User: How can a nanobody grip a site that is rich in charged side chains and exposed backbone, with few hydrophobic footholds? The target is DNA mismatch repair protein MutT from the Terrabacteria group.

Target: MYRKVKSEEIFDGKILNLKLEYFEKDDKVLRREIVEHKDAVAIFPIDEKGYVYLVKQYRFPIQEDFLEIPAGLVEVGENYEETALRELQEEIGFSSNNLERIFEGYTSVGFCTEKVVIFRAGSLFFSKLPEDEDENLSVVKIRFDDLKKMYFNGEIKDFKTAIAILNEINRG

Starting nanobody: QLQLVESGGGLVQAGGSMRLSCAASGSIINKPMGWHRQAPGKQRELVAAIELDRTHYDDSVKGRFTISRDNTKNTVYLQMNSLKVEDTAVYYCARLKIPNQAPDYWGQGTQVTVSS

The two are predicted to dock like this:
């Protein structure tokens, strides 16, 4: 069993912290580069007519626009469901009476702590909250049948979005 | 490594005000910070939290308590107004983990006693 024996903070950022952490097992010490990142939620919002509401936003690390399900970071004092409903209202202007947790997992477990909890949101109704001033995104309304074709054509490059699509395919 | 030291507690009459301070031995500038309290025979509960410019309050203290921070002094504050006997507890400062906001460092606590 590894035991953490030392932690050095290398970069203290607003959305992530980079640390060097030292683990001991059998009198050997291993050094690991660890990114601490806030947990996130992502939401697959689908209406009764089979339309899915995605967002298109610029992703600075890749320097391209990405088509994704709505998503955001957990804020202090929120649980995952509260975060999910808030992000839906901020990003696409809807809330939901039928929020179902469909997946949770780690995005890059080899070095990053970020966990994403993915919801399916049905029974959508209009309810808008102010957007984050730093966000520049647009809503893309698309039929699930068309979104499914995009997935199988290799056009979906975002893991949380791909997982949500596959979950919806498996529903039936 | 990180040390958190609370101060400002004591005895106060109901309806009164009190300000708690939490001095940190290291930078807390980008860290979520919280005030928790533990009344006799009860579990420790989150009272207020602050992360950057965002705040969260337990329903029992909304409108009466205000959390703030002074980054130049590495200090977090809890302003408590309109105190009630039910607010009597040991108040703890905590640093919260970024991933799940669970406390990972605690202060030793400061007693707040509200008399009727």
């Amino acid at each position: 069993m590894y035991r953490k024996v030392k932690s050095e903070e290398i970069f203290d950022g607003k959305i992530l912290n980079l640390k060097l952490e030292y683990f001991e097992k059998d009198d050997k010490v291993l050094r690991r580069e660890i990114v601490e990142h806030k947990d996130a939620v992502a939401i697959f919002p689908i209406d009764e007519k089979g339309y899915v509401y995605l967002v298109k936003q610029y992703r600075f690390p890749i320097q391209e626009d990405f088509l994704e399900i709505p998503a955001g970071l957990v804020e202090v004092g929120e649980n995952y469901e509260e975060t999910a409903l808030r992000e839906l209202q901020e990003e696409i202007g809807f809330s939901s009476n039928n929020l179902e947790r469909i997946f949770e997992g780690y995005t890059s477990v080899g070095f990053c702590t970020e966990k994403v909890v993915i919801f399916r949101a049905g029974s959508l109704f209009f309810s808008k909250l102010p957007e984050d001033e730093d966000e520049n995104l647009s809503v893309v309304k698309i039929r699930f049948d068309d979104l499914k074709k995009m997935y199988f054509n290799g056009e979906i490059k975002d893991f949380k979005t791909a997982i949500a699509i596959l979950n919806e395919i498996n529903r039936g | 490594q990180l040390q958190l030291v609370e101060s400002g507690g004591g005895l106060v009459q109901a309806g009164g005000s009190m300000r708690l301070s939490c001095a940190a031995s290291g930078s807390i500038i980008n860290k979520p910070m919280g005030w928790h309290r533990q009344a006799p025979g009860k579990q420790r509960e989150l009272v207020a939290a602050i992360e950057l410019d965002r705040t969260h309050y337990d329903d029992s203290v909304k409108g009466r308590f205000t959390i703030s921070r002074d980054n130049t002094k590495n200090t977090v504050y809890l302003q408590m107004n309109s105190l009630k006997v039910e607010d009597t507890a040991v108040y703890y400062c905590a640093r919260l983990k970024i991933p799940n906001q669970a406390p990972d460092y605690w202060g030793q606590g400061t007693q707040v006693t509200v008399s009727s």

Expert: It has to replace the water it strips from polar groups with suitable partners, while covering what nonpolar surface there is. All structures and outcomes here are computed, not measured. Numbering runs sequentially along each chain, with no antibody scheme, and every substitution is in the binder.

User: Does the candidate with S27→N in CDR1 and E51→Q in CDR2 bind more tightly than the start?

Expert: Yes, it is predicted to, and both are carried forward. S27 only grazes target D12, whereas N27 hydrogen-bonds to target E9 and D12. Q51 still rests on target V76 but loses E51's bond to that backbone and its salt bridge to target K38; binder H56 also leaves V76. An amide plausibly suits the two carboxylates, but neither substitution is tested alone.

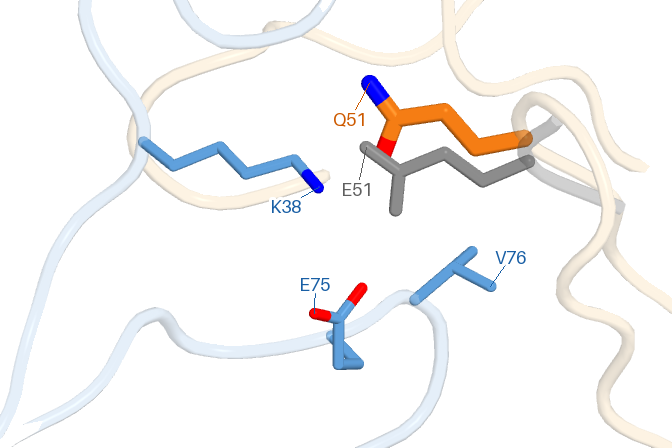
E51→Q, with the old side chain gray, the new one orange, and target K38, E75 and V76 blue. Throughout, dashed lines are the polar contacts of just the one model drawn; only those that persist from model to model count as bonds in the text.

User: How does N30→H in CDR1 affect the bound state?

Expert: Its modelled stability is about the same, so N30 stays. Both side chains hydrogen-bond to the backbone of target D12 and G13 and lie against D12 through K14.

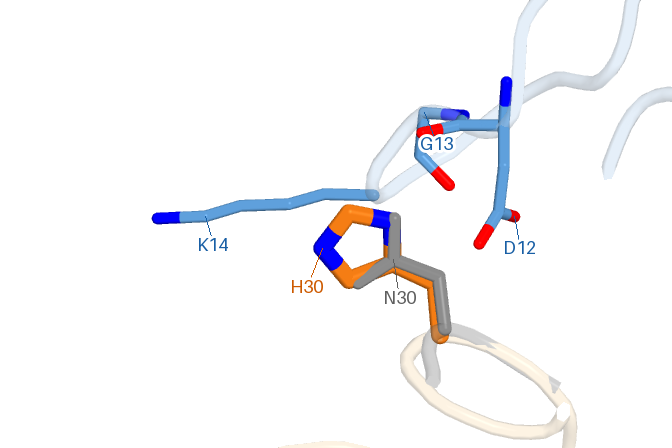
N30→H beside target D12, G13 and K14.

User: Q51→L would impair recognition of the target. True?

Expert: True, predicted recognition is far worse. Q51 sits against target V76, but the leucine candidate cannot be placed reliably. With target K38 nearby, the position may need a polar tip.

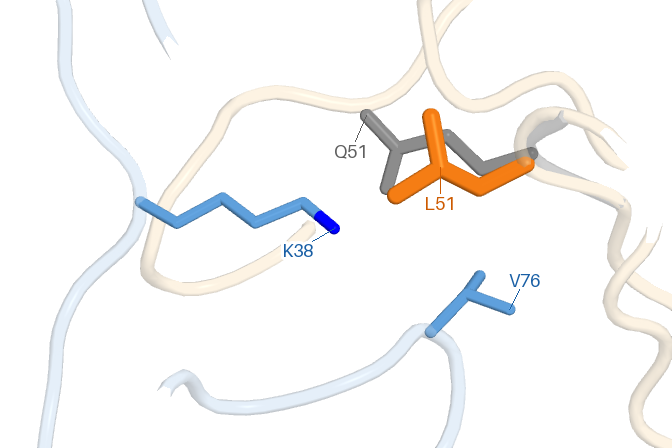
Q51→L overlaid on the earlier pose, with target K38 and V76.

User: Does N27→Y bind more tightly than the best design so far?

Expert: No, predicted binding is weaker. Tyrosine only brushes target E9 and D12, where asparagine hydrogen-bonds to both. A new salt bridge from binder R95 to target E9 apparently does not compensate.

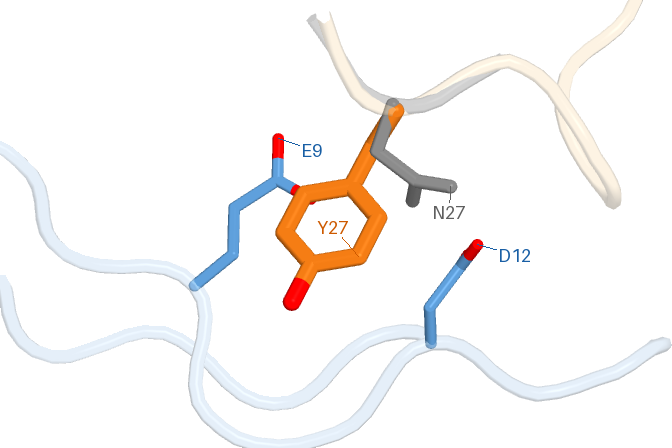
N27→Y beside target E9 and D12.

User: What do P32→L in CDR1 and I98→L in CDR3 do to the bound state?

Expert: It is predicted to be greatly destabilised. Beforehand, P32 hardly reaches target V76, and I98 leans on target H37 and K38. The candidate has no dependable pose, so contacts cannot say which substitution is responsible.

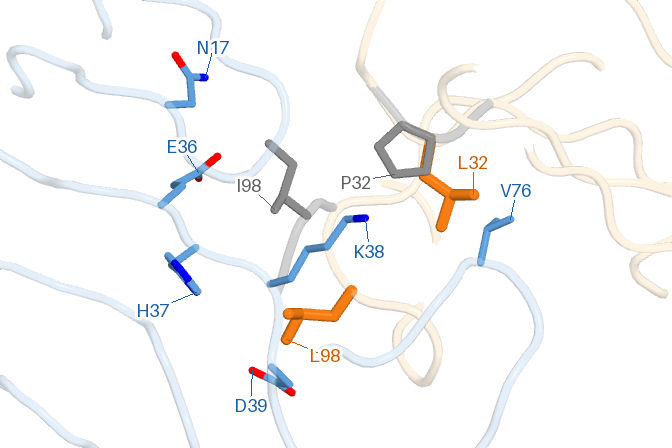
P32→L and I98→L overlaid on the earlier pose, with target H37, K38 and V76.

User: A49→L with Q51→W, both in CDR2, would impair recognition. True?

Expert: True, and severely, according to the prediction. A49 lies at the fringe of target V76 and Q51 rests against it, but no convincing arrangement emerges once both are enlarged. Crowding is one possible cause.

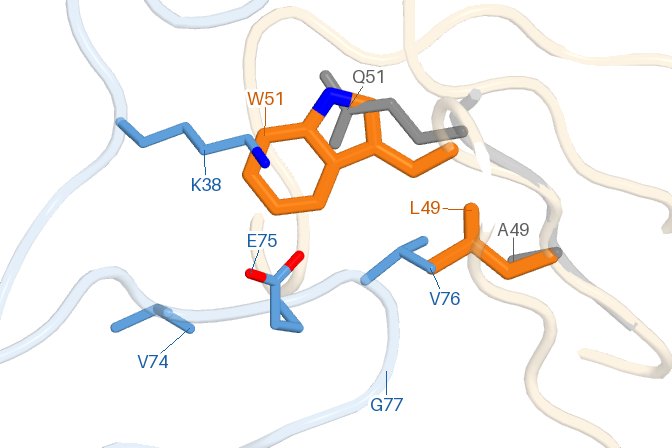
A49→L and Q51→W overlaid on the earlier pose, with target K38 and V74 through G77.

User: Does Q101→L in CDR3 tighten binding?

Expert: No, it is expected to weaken it. Leucine keeps the contact with target V76 but cannot make glutamine's hydrogen bonds to the backbone of target E75 and G77, which probably help fasten this loop. Binder Q51 also slips off V76.

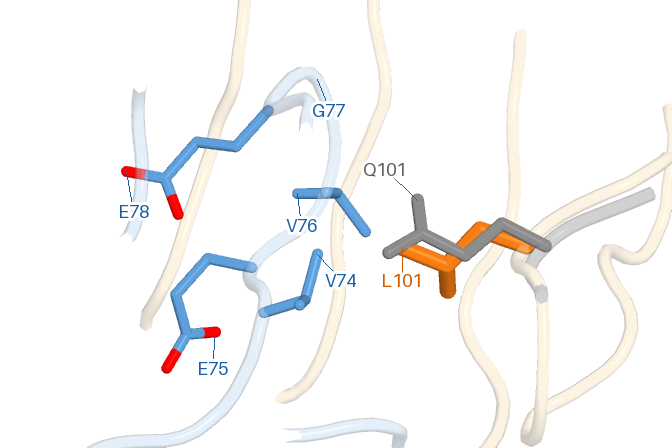
Q101→L beside target V74 through E78.

User: How would you characterise the impact of T55→W in CDR2?

Expert: The complex is computed to be about as stable, and T55 stays. Either residue scarcely meets target V76, so the added bulk seems to lie outside the interface.

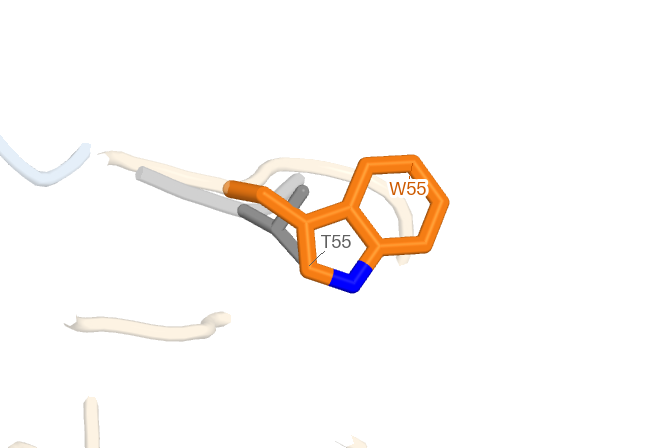
T55→W, with no target residue close enough to draw.

User: Q51→W alone would impair recognition. True?

Expert: True, modelled recognition is far worse even without A49→L. Glutamine's contact with target V76 gives way to an uncertain placement, as with leucine. This suggests that hydrophobic replacements fit poorly here.

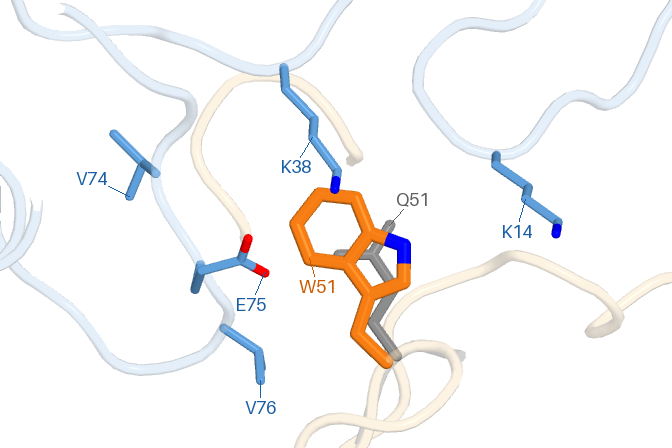
Q51→W with target K14, K38 and V74 through V76.

User: Does the candidate with P99→S in CDR3 bind more tightly?

Expert: Yes, predicted binding is much tighter, making this the best design so far. Proline only skims target H37, D39 and T113. Serine nestles against target E36, hydrogen-bonds to it through both side chain and backbone, and pairs backbone to backbone with target D39. Its hydroxyl and backbone NH, both absent in proline, probably explain this. Binder Q51 also gains bonds to target K38 and the K14 backbone, while binder I98 reaches target I15.

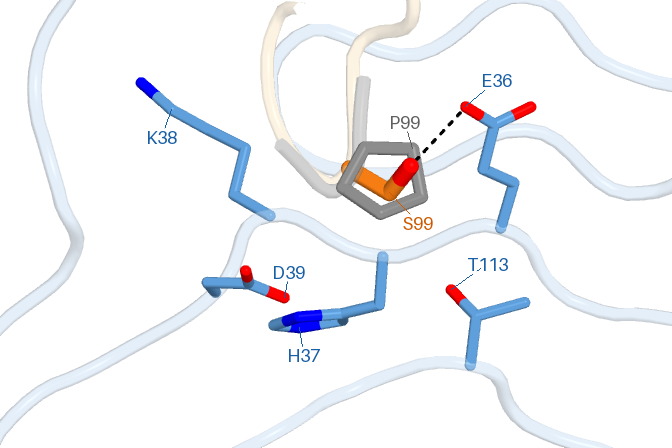
P99→S beside target E36 through D39 and T113.

User: How do S99→G and N100→Q in CDR3 affect the bound state?

Expert: They destabilise it in the prediction. Glycine loses serine's bonds to target E36 and D39, and binder I98 loses its backbone bond to E36. Position 100 goes from a marginal contact with D39 to nothing steady, so glycine is the likelier cause, though it is not isolated.

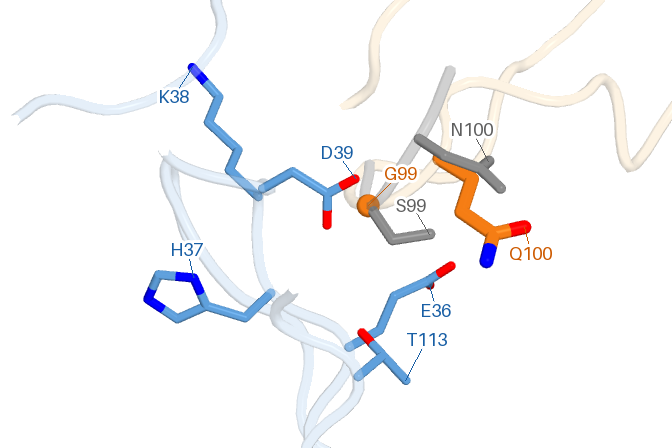
S99→G and N100→Q with target E36 through D39 and T113.

User: I98→R would impair recognition. True?

Expert: True, computed recognition declines. Arginine keeps contact with target I15 and E36, and adds a salt bridge to target D12 and bonds to the G13 and K14 backbone. However, binder K31 loses its bond to target N17, and binder Q51 its bonds to target K14 and K38. The long side chain may gain partners at its neighbours' expense.

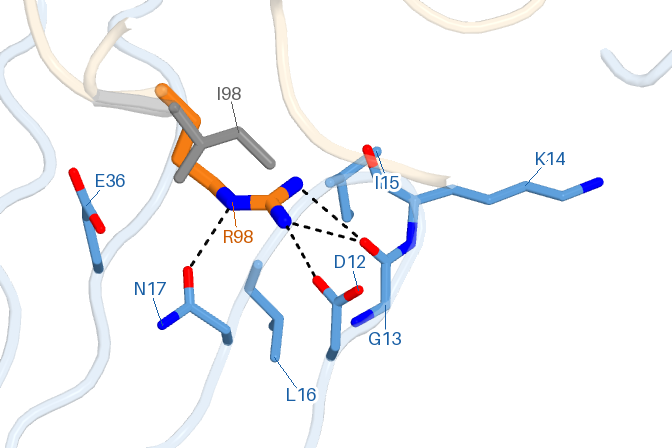
I98→R beside target D12 through N17 and E36.

User: Do K31→L in CDR1 and L52→W in CDR2 give tighter binding?

Expert: No, modelled binding is weaker. L31 gives up lysine's salt bridges to target E9 and D12 and its bond to target N17, while W52 lies on target K14 as leucine does. Binder I98 and S99 also lose backbone bonds to target E36. Removing the positive charge is the likelier cause, but the two substitutions are not separated.

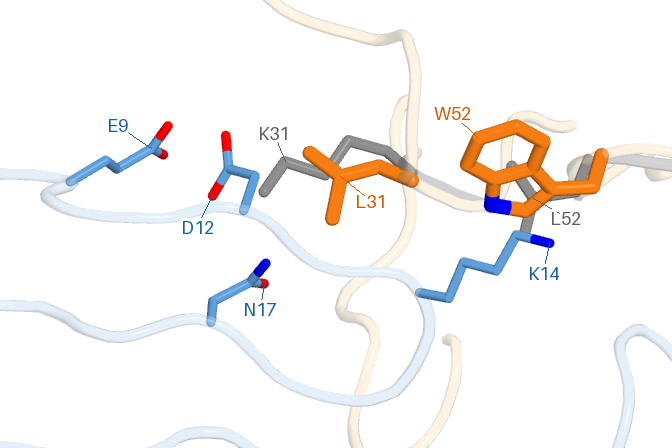
K31→L and L52→W with target E9, D12, K14 and N17.

User: What is the impact of Q101→V on the bound state?

Expert: It is predicted to be less stable. Like leucine, valine touches target V76 but forfeits the bonds to the target E75 and G77 backbone, and binder Q51 again leaves V76. Aliphatic contact alone seems insufficient.

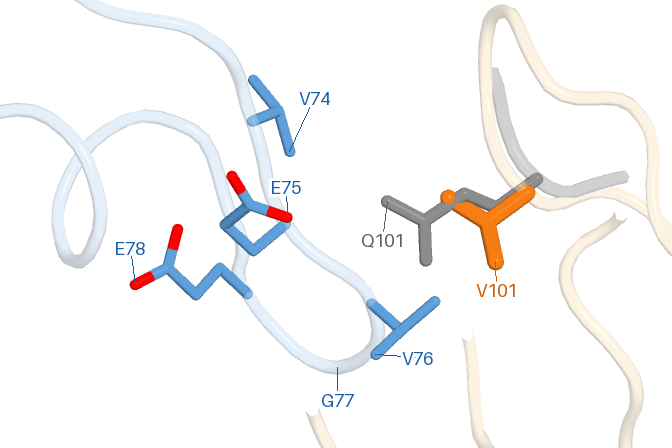
Q101→V beside target V74 through E78.

User: K97→R with I98→L, both in CDR3, would impair recognition. True?

Expert: Not true; predicted recognition holds steady, and neither is adopted. Position 97 stays at the margin of target E36. L98 keeps isoleucine's contacts and adds target L16, though binder K31 loses its bond to target N17. This hints that P32→L is the problem in the earlier pairing, although that candidate still has P99.

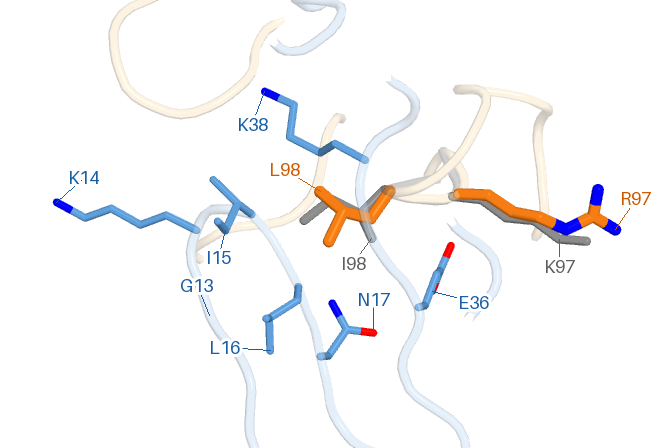
K97→R and I98→L with target G13 through N17, E36 and K38.

User: Does I98→L with S99→T bind more tightly?

Expert: No, weaker binding is expected. L98 again preserves isoleucine's contacts. T99 keeps the backbone bond to target E36 and finds target T113, but loses serine's side-chain bond to E36 and its pairing with target D39. Threonine's extra methyl may disturb a close fit.

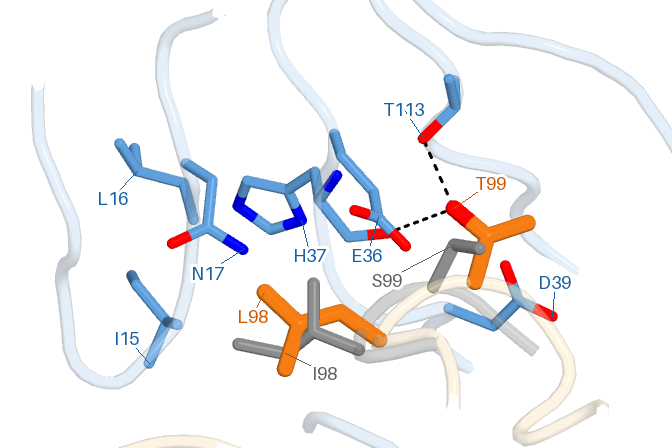
I98→L and S99→T with target I15, L16, E36, D39 and T113.

User: How would you characterise K31→R together with Q101→F?

Expert: Computed stability is essentially unaltered, so neither is kept. R31 retains the salt bridge to target D12 but loses target E9 and N17, and binder R95 picks up E9. F101 exchanges glutamine's hydrogen bonds for wider contact along target V74, E75 and V76. The ring may compensate better than leucine or valine, or the two substitutions may offset each other.

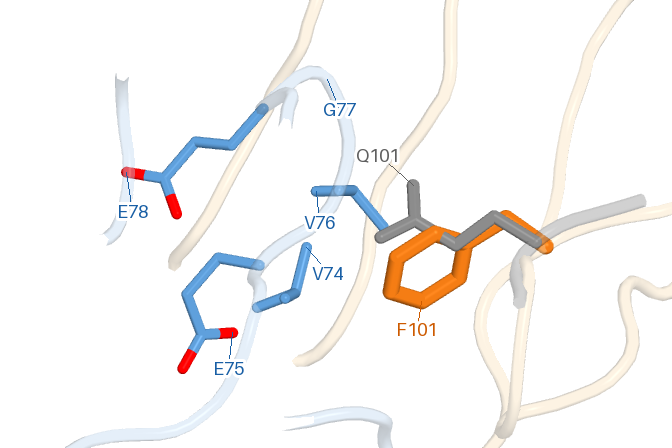
Q101→F beside target V74 through E78.

User: T55→G with S99→E would impair recognition. True?

Expert: True, predicted recognition falls sharply. E99 loses serine's hydrogen bonds and puts a negative charge next to target E36, which also loses its bond to the binder I98 backbone. G55 gives up only a glancing contact with target V76. Repulsion is the likelier explanation, though glycine could also loosen CDR2.

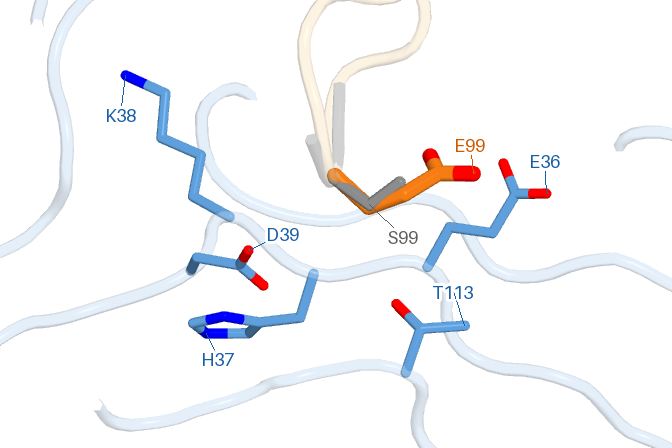
S99→E beside target E36 through D39 and T113.

User: Which design ranks best overall?

Expert: The one carrying S27→N, E51→Q and P99→S. It is predicted to bind far better than the start, with moderate confidence in the modelled interface.

Its sequence: QLQLVESGGGLVQAGGSMRLSCAASGNIINKPMGWHRQAPGKQRELVAAIQLDRTHYDDSVKGRFTISRDNTKNTVYLQMNSLKVEDTAVYYCARLKISNQAPDYWGQGTQVTVSS

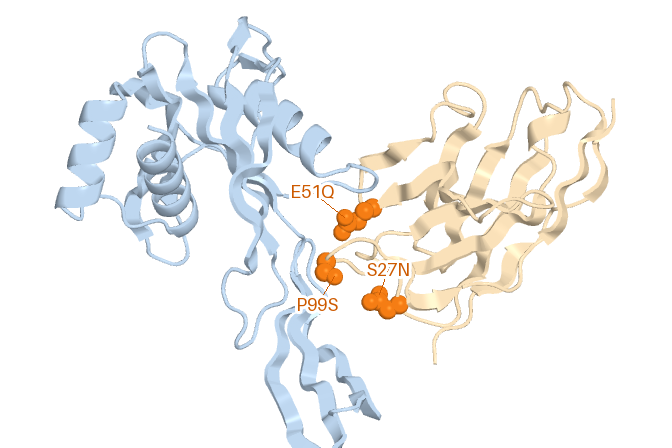
The final complex, with the target pale blue, the binder pale orange and the side chains that differ from the start as orange spheres.

User: What does this target want from a binder?

Expert: The predictions favor well-placed hydrogen bonds around modest hydrophobic contacts. In CDR3, that means a small serine at 99 to engage target E36 and D39, isoleucine or probably leucine at 98 against target I15, and glutamine at 101 for the backbone around target V76, with phenylalanine a possible alternative.

In CDR1, they favor an amide at 27 and a positive charge at 31 facing target E9 and D12, with asparagine or histidine at 30 for the adjoining backbone. In CDR2, glutamine at 51 links target K14, K38 and V76. Binder L52, R54 and H56 add contacts with target K14, E75 and G77 respectively, while bulk at 55 brings no evident gain.

They disfavor leucine or tryptophan at 51, tyrosine at 27, arginine at 98, proline at 99, and leucine or valine at 101. Paired substitutions also argue against removing the charge at 31, or placing glycine, threonine or especially glutamate at 99.